The target was a PqqD family protein from an Ignavibacteria bacterium, and the sequence used may represent one domain of it. Its site consisted of an exposed β-strand and the neighboring helices, which together presented backbone hydrogen-bonding groups, hydrophobic side chains and several charges.

Target sequence: MKLQKNLALSESGFAFHSSTGDTFLLNDTGNFILHLIQSGNNEAEILNSVIEEFDVEKNIAEKDLIDFISRIKNFNLIEAE

Starting nanobody sequence: QVQLVESGGGLVQAGGSLRLSCAASGFSFPVWRMEWYRQAPGKEREGLASIESDGHGTRYADSVKGRFTISRDNAKNTVYLQMNSLKPEDTAVYYCNVLAELSRGIYLIYWGQGTQVTVSA

Here is the predicted structure of the unmutated complex.
Amino acid sequence: MKLQKNLALSESGFAFHSSTGDTFLLNDTGNFILHLIQSGNNEAEILNSVIEEFDVEKNIAEKDLIDFISRIKNFNLIEAE
Amino acid sequence: QVQLVESGGGLVQAGGSLRLSCAASGFSFPVWRMEWYRQAPGKEREGLASIESDGHGTRYADSVKGRFTISRDNAKNTVYLQMNSLKPEDTAVYYCNVLAELSRGIYLIYWGQGTQVTVSA
Repeated sequence: MKLQKNLALSESGFAFHSSTGDTFLLNDTGNFILHLIQSGNNEAEILNSVIEEFDVEKNIAEKDLIDFISRIKNFNLIEAE
Repeated sequence: QVQLVESGGGLVQAGGSLRLSCAASGFSFPVWRMEWYRQAPGKEREGLASIESDGHGTRYADSVKGRFTISRDNAKNTVYLQMNSLKPEDTAVYYCNVLAELSRGIYLIYWGQGTQVTVSA
């Protein structure tokens, strides 16, 4: 799973898509996940990191992560497989 | 396509007042937050005021607090900036932006092209 090649991330939660000119703002959890994807983490590694960082129950975190990944695919923030 | 149209800028004497408007259109998403910024020549763009979608949760920069008032008309997707007690240092191009909520926790940001405000001594 990879970020779109034209997507630039900031540490403050902004994501800039240079090919469209769109600027996205994400909450803390979304920003955390995007940076993990940028670092080359797979979905299982991302789930474990989210549970640890935000102290969230595993089943809730897993459902939220699956939903979040689906949403960022729809908004063209990650590459289609 | 998204459009932001600022209006109400112009030349005014110090101590005077202006009311800026920014009409937002072309969204298929709810407008979550609208904000005003300004940029004077040779300076960085400065955030001035923001207002949340429900008309509450206004915030102001210290440089304008007590003199400027942000408000919005959700029926028109329009934000206003009432500017009172204007000073020459308020001279700048004034920009609005809109945060459109795509999904909970994910927003798009759009900017207007700006309107010039000039305050003469």

Residues were numbered sequentially along each chain, not by an antibody scheme. The nanobody initially bound, as modelled, through its third hypervariable loop (CDR3), pairing backbone to backbone with target Thr23, Leu25 and Asn27. All structures and binding effects described here were computed, and none was measured. Each variant was built on and compared with the reference, the best design up to that point.

## Variant 1: Y107F/I109Q

Binder Tyr107 and Ile109 both paired with the target strand, Tyr107 resting on Leu25 and Ile109 on Phe14 and Thr23. Replacing them was predicted to weaken binding greatly, and no reliable pose emerged. Polar glutamine may have suited Phe14 poorly, although the lost tyrosine hydroxyl could also have mattered.

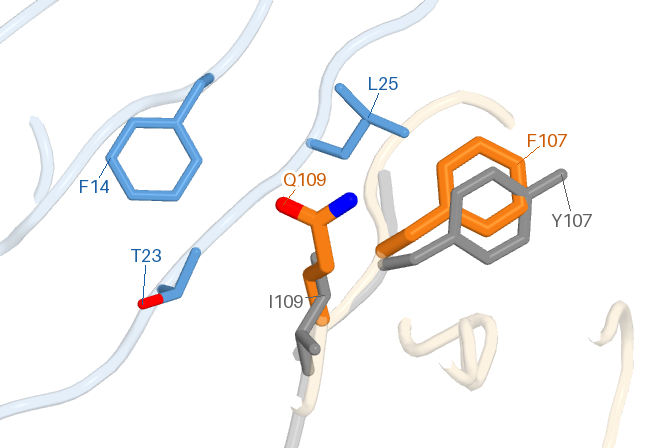
Y107F/I109Q near target Phe14, Thr23 and Leu25, with old side chains gray, new ones orange and target residues blue in all close-ups. In every panel, a dashed line is a polar contact in that particular model; the text counts only contacts that most of the models share.

## Variant 2: S103G/Y107F

Binder Ser103 hydrogen-bonded to target Arg71 and touched Phe75, while Tyr107 covered Leu25. This pair came out far behind in the prediction, with the nanobody's placement uncertain. Glycine cannot make a side-chain hydrogen bond and may have loosened the loop, but its effect was inseparable from that of Y107F.

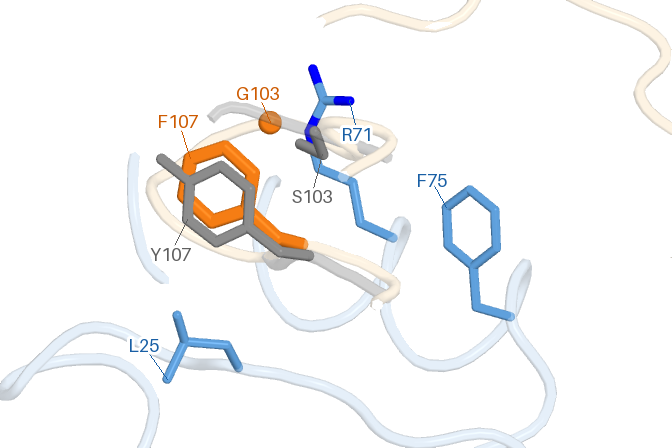
S103G/Y107F with target Leu25, Arg71 and Phe75.

## Variant 3: G105P/L108I

Binder Gly105 shared a backbone hydrogen bond with target Asn27, and Leu108 lay against Asp22 and Phe24. The result was a large predicted loss, without a dependable model of the complex. Proline lacks an amide hydrogen and restricts the backbone, so it may have disrupted the pairing.

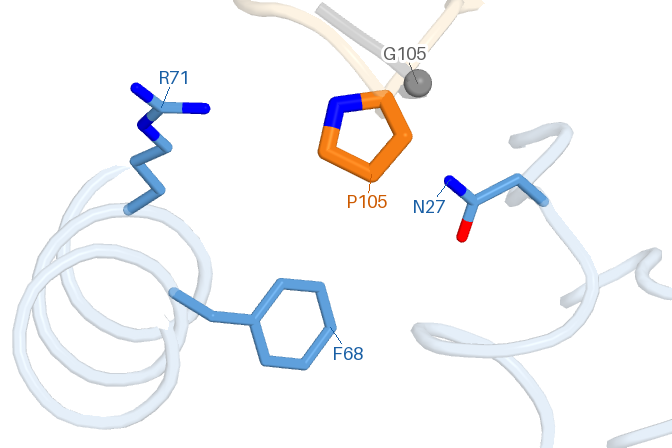
G105P with target Asn27, Phe68 and Arg71.

## Variant 4: I106S/I109L

Binder Ile106 sat among target Leu26, Phe68, Arg71 and Phe75, and Ile109 met Phe14 and Thr23. The variant was predicted to bind much worse and could not be placed with confidence. Serine probably left a largely hydrophobic pocket underfilled, while leucine gave up the β-branching that favors a strand.

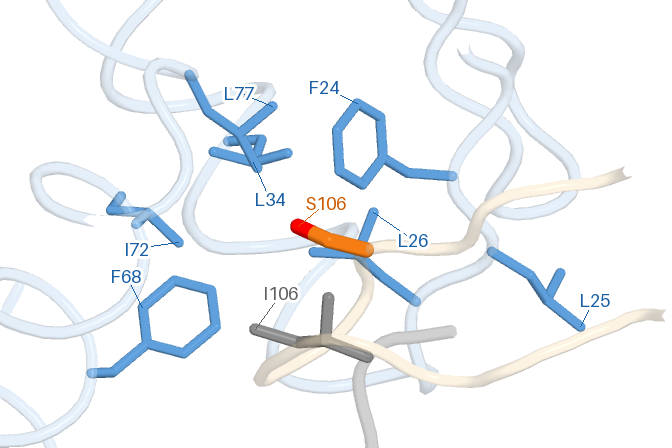
I106S overlaid on the reference pose, with target residues including Phe24, Leu26 and Phe68.

## Variant 5: I106E/Y107N

These changes replaced binder Ile106, beside target Leu26 and Phe68, and Tyr107, on Leu25. They were predicted to impair binding severely, leaving no trustworthy pose. Burying a carboxylate among hydrocarbons is costly, and asparagine offers leucine little surface, so either could have been responsible.

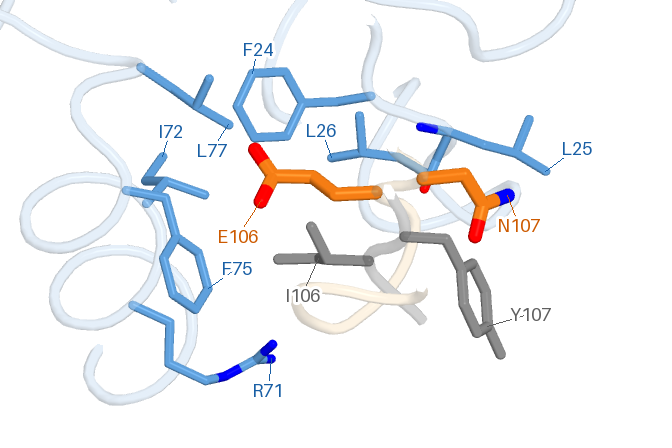
I106E/Y107N overlaid on the reference pose, with target residues including Leu25, Leu26 and Phe75.

## Variant 6: Y107F/L108D

Binder Tyr107 contacted target Leu25, and Leu108 contacted Asp22 and Phe24. A large predicted loss followed, and the binding mode was unresolved. The new aspartate may have been repelled by Asp22. Y107F had now appeared in three such losses, though never alone.

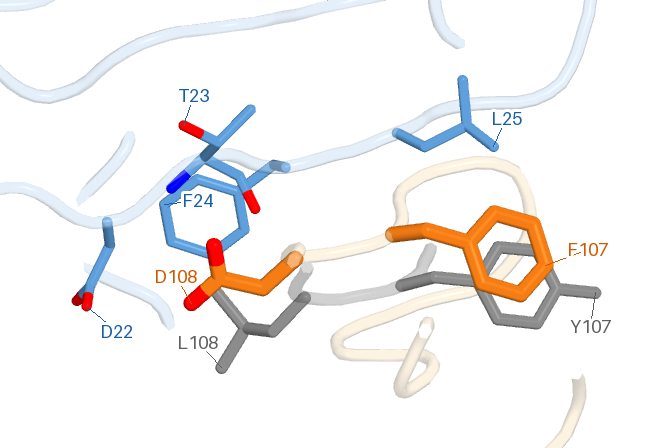
Y107F/L108D overlaid on the reference pose, with target Asp22 through Leu25.

## Variant 7: L108W/I109M

Binder Leu108 and Ile109 ran along the target strand from Asp22 to Phe24, with Ile109 also reaching Phe14. The variant fell far behind in the prediction and gave no credible pose. Tryptophan may have been too bulky, and flexible methionine may have supported the strand less well.

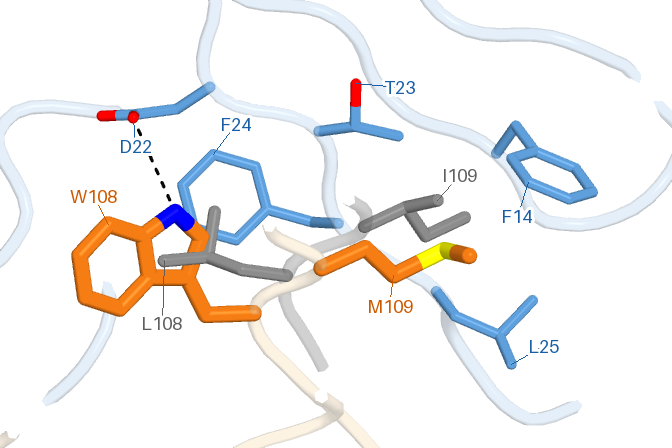
L108W/I109M with target Phe14, Asp22, Thr23 and Phe24.

## Variant 8: L102F/L108F

Binder Leu102 and Leu108 both touched target Phe24, the former also meeting Phe75 and the latter Asp22. Two phenylalanines were predicted to weaken binding sharply, and no arrangement was well supported. Although aromatic rings can pack well together, these may have crowded the same patch.

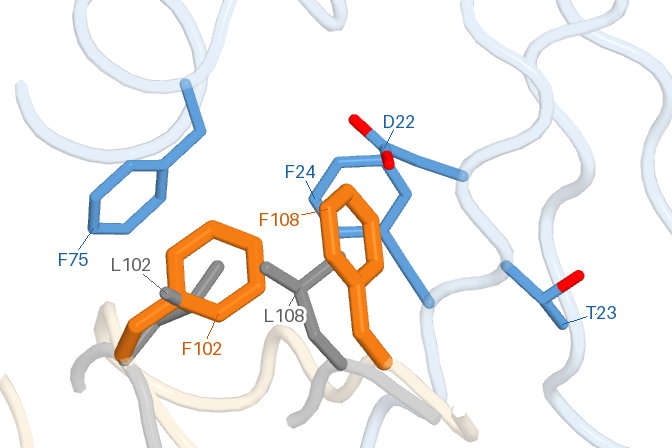
L102F/L108F overlaid on the reference pose, with target Asp22, Thr23, Phe24 and Phe75.

## Variant 9: G105L/L108I

Binder Gly105 offered only its backbone to target Asn27, and Leu108 rested on Asp22 and Phe24. The changes were predicted to improve binding greatly, and the variant became the reference.

Leu105 kept the backbone bond and added packing against target Asn27, Thr29, Gly30, Asp64 and Phe68, while Ile108 met Phe24 and Phe75. Target Arg71 exchanged its hydrogen bonds to binder Ser103 and Arg104 for one to the Leu102 backbone. Binder Ser103 left Phe75, and Phe29, in the first hypervariable loop (CDR1), reached Arg71 and Phe75.

Leucine probably filled space between the helices that glycine had left empty. Variant 3 also carried L108I, so the gap between these two variants arose at position 105, but the contribution of L108I itself remained unknown.

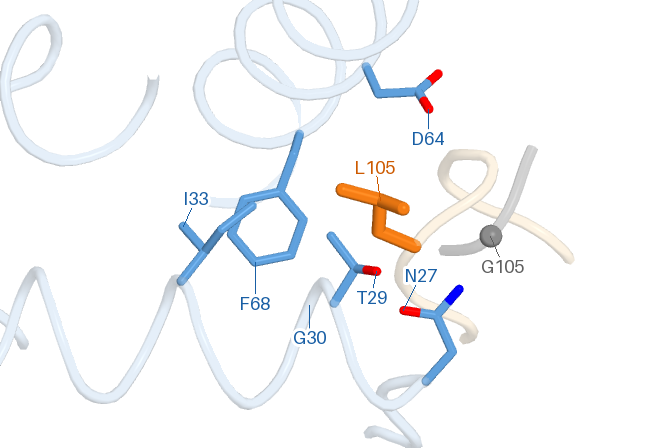
G105L with the previous binder overlaid on the new pose, among target Asn27, Thr29, Gly30, Ile33, Asp64 and Phe68.

## Variant 10: F29D/S103T

Binder Phe29 leaned on target Arg71 and Phe75, and Ser103 now touched Asp67. The variant was predicted to bind better, and both changes were carried forward. Asp29 formed a salt bridge with Arg71, and Thr103 contacted both Asp67 and Arg71, although binder Ile109 lost a contact with Leu25. Charge pairing and closer packing around the arginine could each have helped.

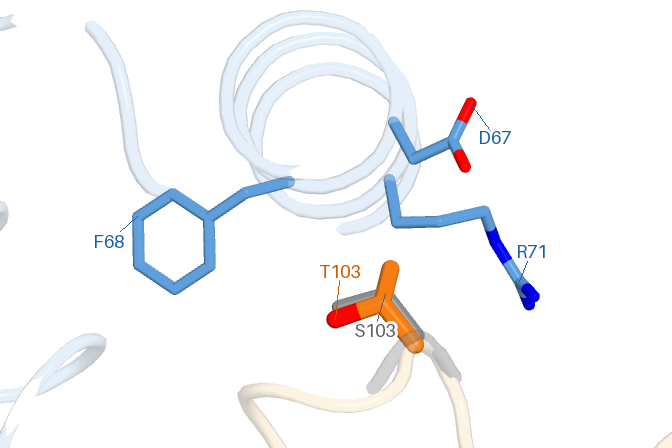
S103T with target Asp67, Phe68 and Arg71.

## Variant 11: L99F/A100L

Binder Leu99 only grazed target Leu25, and Ala100 made no consistent contact. This pair came out ahead in the prediction and entered the reference. Phe99 and binder Trp32 now both packed against Leu25, and Ile108 gained Asp22, while Ile109 lost its packing on Thr23. Better coverage of Leu25 was a plausible cause. Leu100 still had no regular target contact, though an indirect effect was possible.

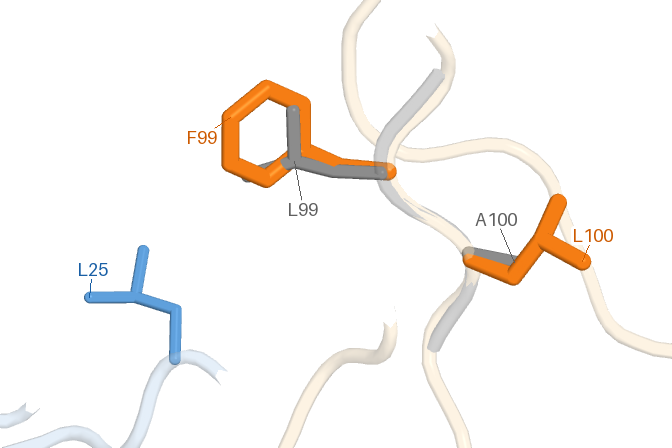
L99F/A100L with target Leu25.

## Variant 12: L105S/I108L

Binder Leu105 lay between target Asn27, Thr29, Gly30, Asp64 and Phe68, and Ile108 touched Asp22, Phe24 and Phe75. The changes were predicted to impair binding, so the reference stood. Ser105 retained the backbone bond to Asn27 but packed only against Phe68, and binder Leu102 lost its bond to Arg71. Leu108 kept the same partners, which pointed to lost packing at 105 as the likelier cause.

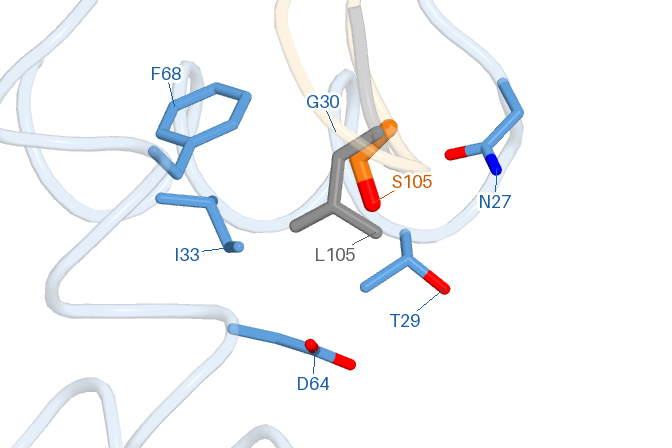
L105S with target Asn27, Thr29, Gly30, Ile33, Asp64 and Phe68.

## Variant 13: L105S/Y107N

Binder Leu105, between the target helices, was replaced along with Tyr107, which covered Leu25. The predicted loss was large. Both backbone bonds survived and Ser105 added a hydrogen bond to Asn27, but Asn107 no longer packed on Leu25. The pose shifted, and binder Leu102, Thr103 and Ile109 lost contacts. The steeper drop than in variant 12 suggested that the ring at 107 mattered.

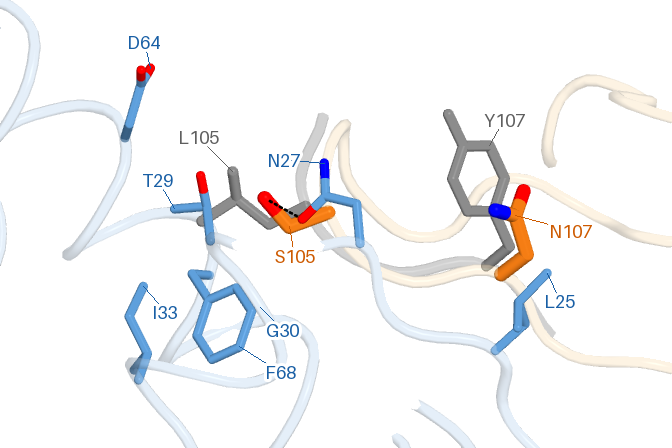
L105S/Y107N with target residues including Leu25, Asn27, Asp64 and Phe68.

## Variant 14: F99Y/I109T

Binder Phe99 rested on target Leu25, while Ile109 touched Phe14 and paired with Thr23. Predicted binding was essentially unchanged, and the reference was retained. Tyr99 still met Leu25, and Thr109 kept the backbone bond while packing on Thr23 instead of Phe14. Preserving a ring at 99 and β-branching at 109 may have sufficed here.

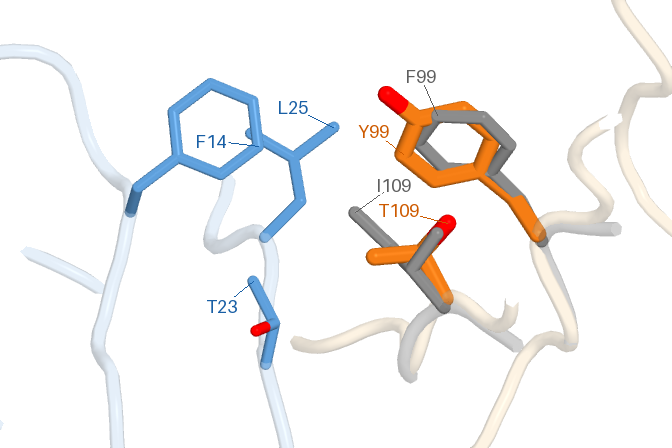
F99Y/I109T with target Phe14, Thr23 and Leu25.

## Variant 15: T103P/I109V

Binder Thr103 contacted target Asp67 and Arg71, and Ile109 contacted Phe14 and Thr23. The variant was predicted to bind far worse, with no convincing pose. Because similarly shaped threonine had been tolerated at 109, distortion of the loop by proline seemed the more probable explanation.

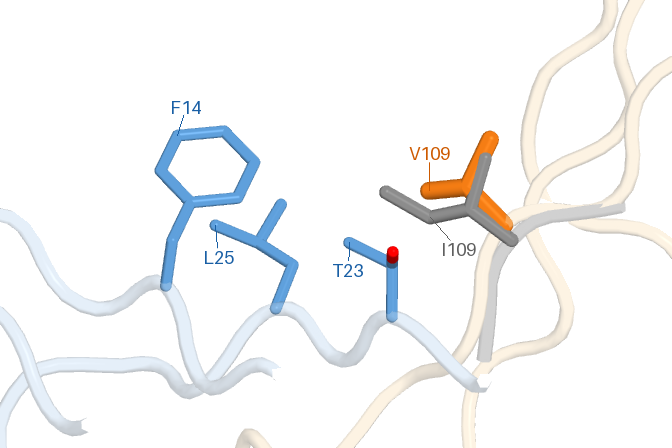
I109V overlaid on the reference pose, with target Phe14, Thr23 and Leu25.

## Variant 16: I108V/Y110T

Binder Ile108 lay against target Asp22, Phe24 and Phe75, and Tyr110 only brushed Phe75. The smaller residues came out far behind in the prediction. Val108 kept the same partners, and Thr110 had no persistent contact. Binder Leu102 lost its bond to Arg71, and Ile109 traded packing on Phe14 for Thr23. These modest differences did not explain the size of the loss.

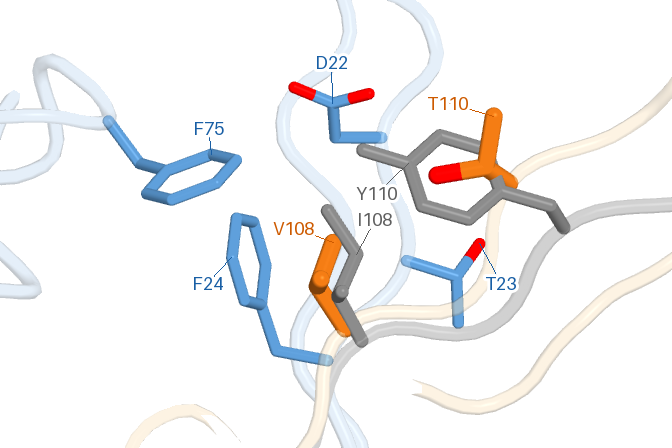
I108V/Y110T with target Asp22, Thr23, Phe24 and Phe75.

## Variant 17: L102Y/I108M

Binder Leu102 and Ile108 shared target Phe24 and Phe75, and the Leu102 backbone bonded to Arg71. Replacing both was predicted to weaken binding greatly, and the complex could not be modelled reliably. As in variant 8, a ring at 102 may have been too large, but position 108 changed in both cases.

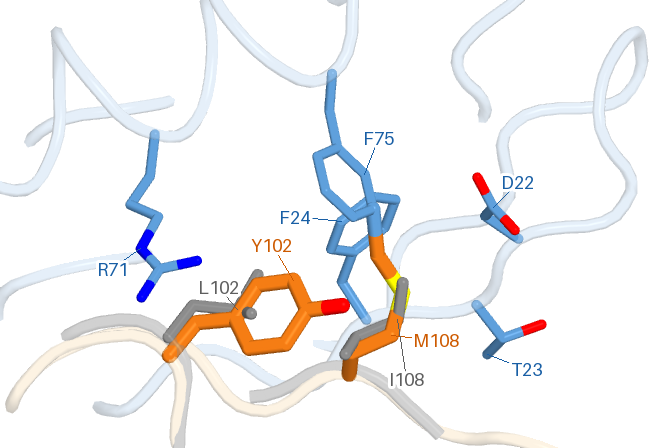
L102Y/I108M with target Asp22, Thr23, Phe24, Arg71 and Phe75.

## Variant 18: D29H/L102I

Binder Asp29 formed the salt bridge with target Arg71, and Leu102 touched Phe24, Arg71 and Phe75. The outcome was a predicted loss. Ile102 preserved the leucine's contacts, whereas His29 touched Phe75 and lost the salt bridge, the likelier cause. Binder Trp32 also left Leu25, and Leu105 left Gly30.

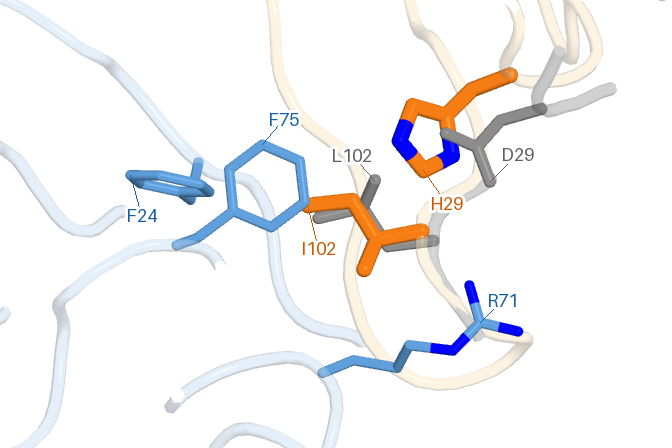
D29H/L102I with target Phe24, Arg71 and Phe75.

## The final design and the target's preferences

Variant 11 was the best design overall. It carried F29D/L99F/A100L/S103T/G105L/L108I, had a confidently modelled interface and was predicted to bind far better than the starting nanobody.

Final sequence: QVQLVESGGGLVQAGGSLRLSCAASGFSDPVWRMEWYRQAPGKEREGLASIESDGHGTRYADSVKGRFTISRDNAKNTVYLQMNSLKPEDTAVYYCNVFLELTRLIYIIYWGQGTQVTVSA

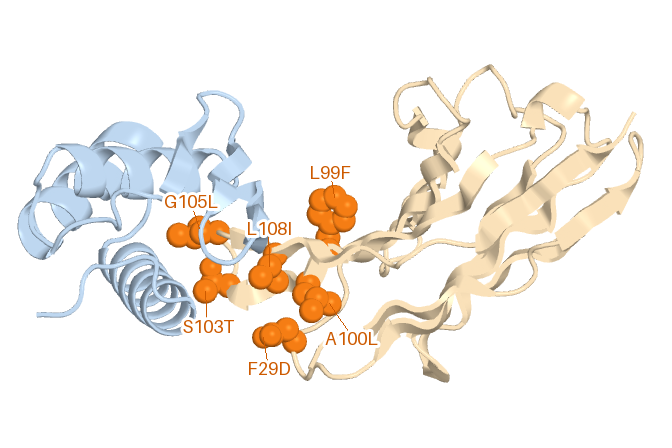
The final complex, with the target pale blue, the binder pale orange and side chains that differ from the start as orange spheres.

The predictions favored a CDR3 that paired its backbone at 105, 107 and 109 with target Asn27, Leu25 and Thr23. Around this pairing they favored medium-sized aliphatic side chains: leucine at 105 between the helices, isoleucine at 106 against Phe24, Leu26 and Phe68, and Leu102 and Ile108 against Phe24 and Phe75. Target Leu25 was best covered by the aromatic binder residues Trp32, Phe99 and Tyr107, while position 109 accepted isoleucine or threonine.

The charged part of the site was matched by binder Asp29 opposite Arg71, Thr103 against Asp67 and Arg71, and the unvaried Arg104, which formed a salt bridge with Asp64.

The predictions disfavored proline at 103 or 105, small or polar residues at 105 through 107, rings at 102 or 108, and an acid at 108 near target Asp22. They also gave reason for caution with Y107F and with shrinking 108 and 110 together. Since the changes were all made in pairs, these preferences for individual positions remained inferences.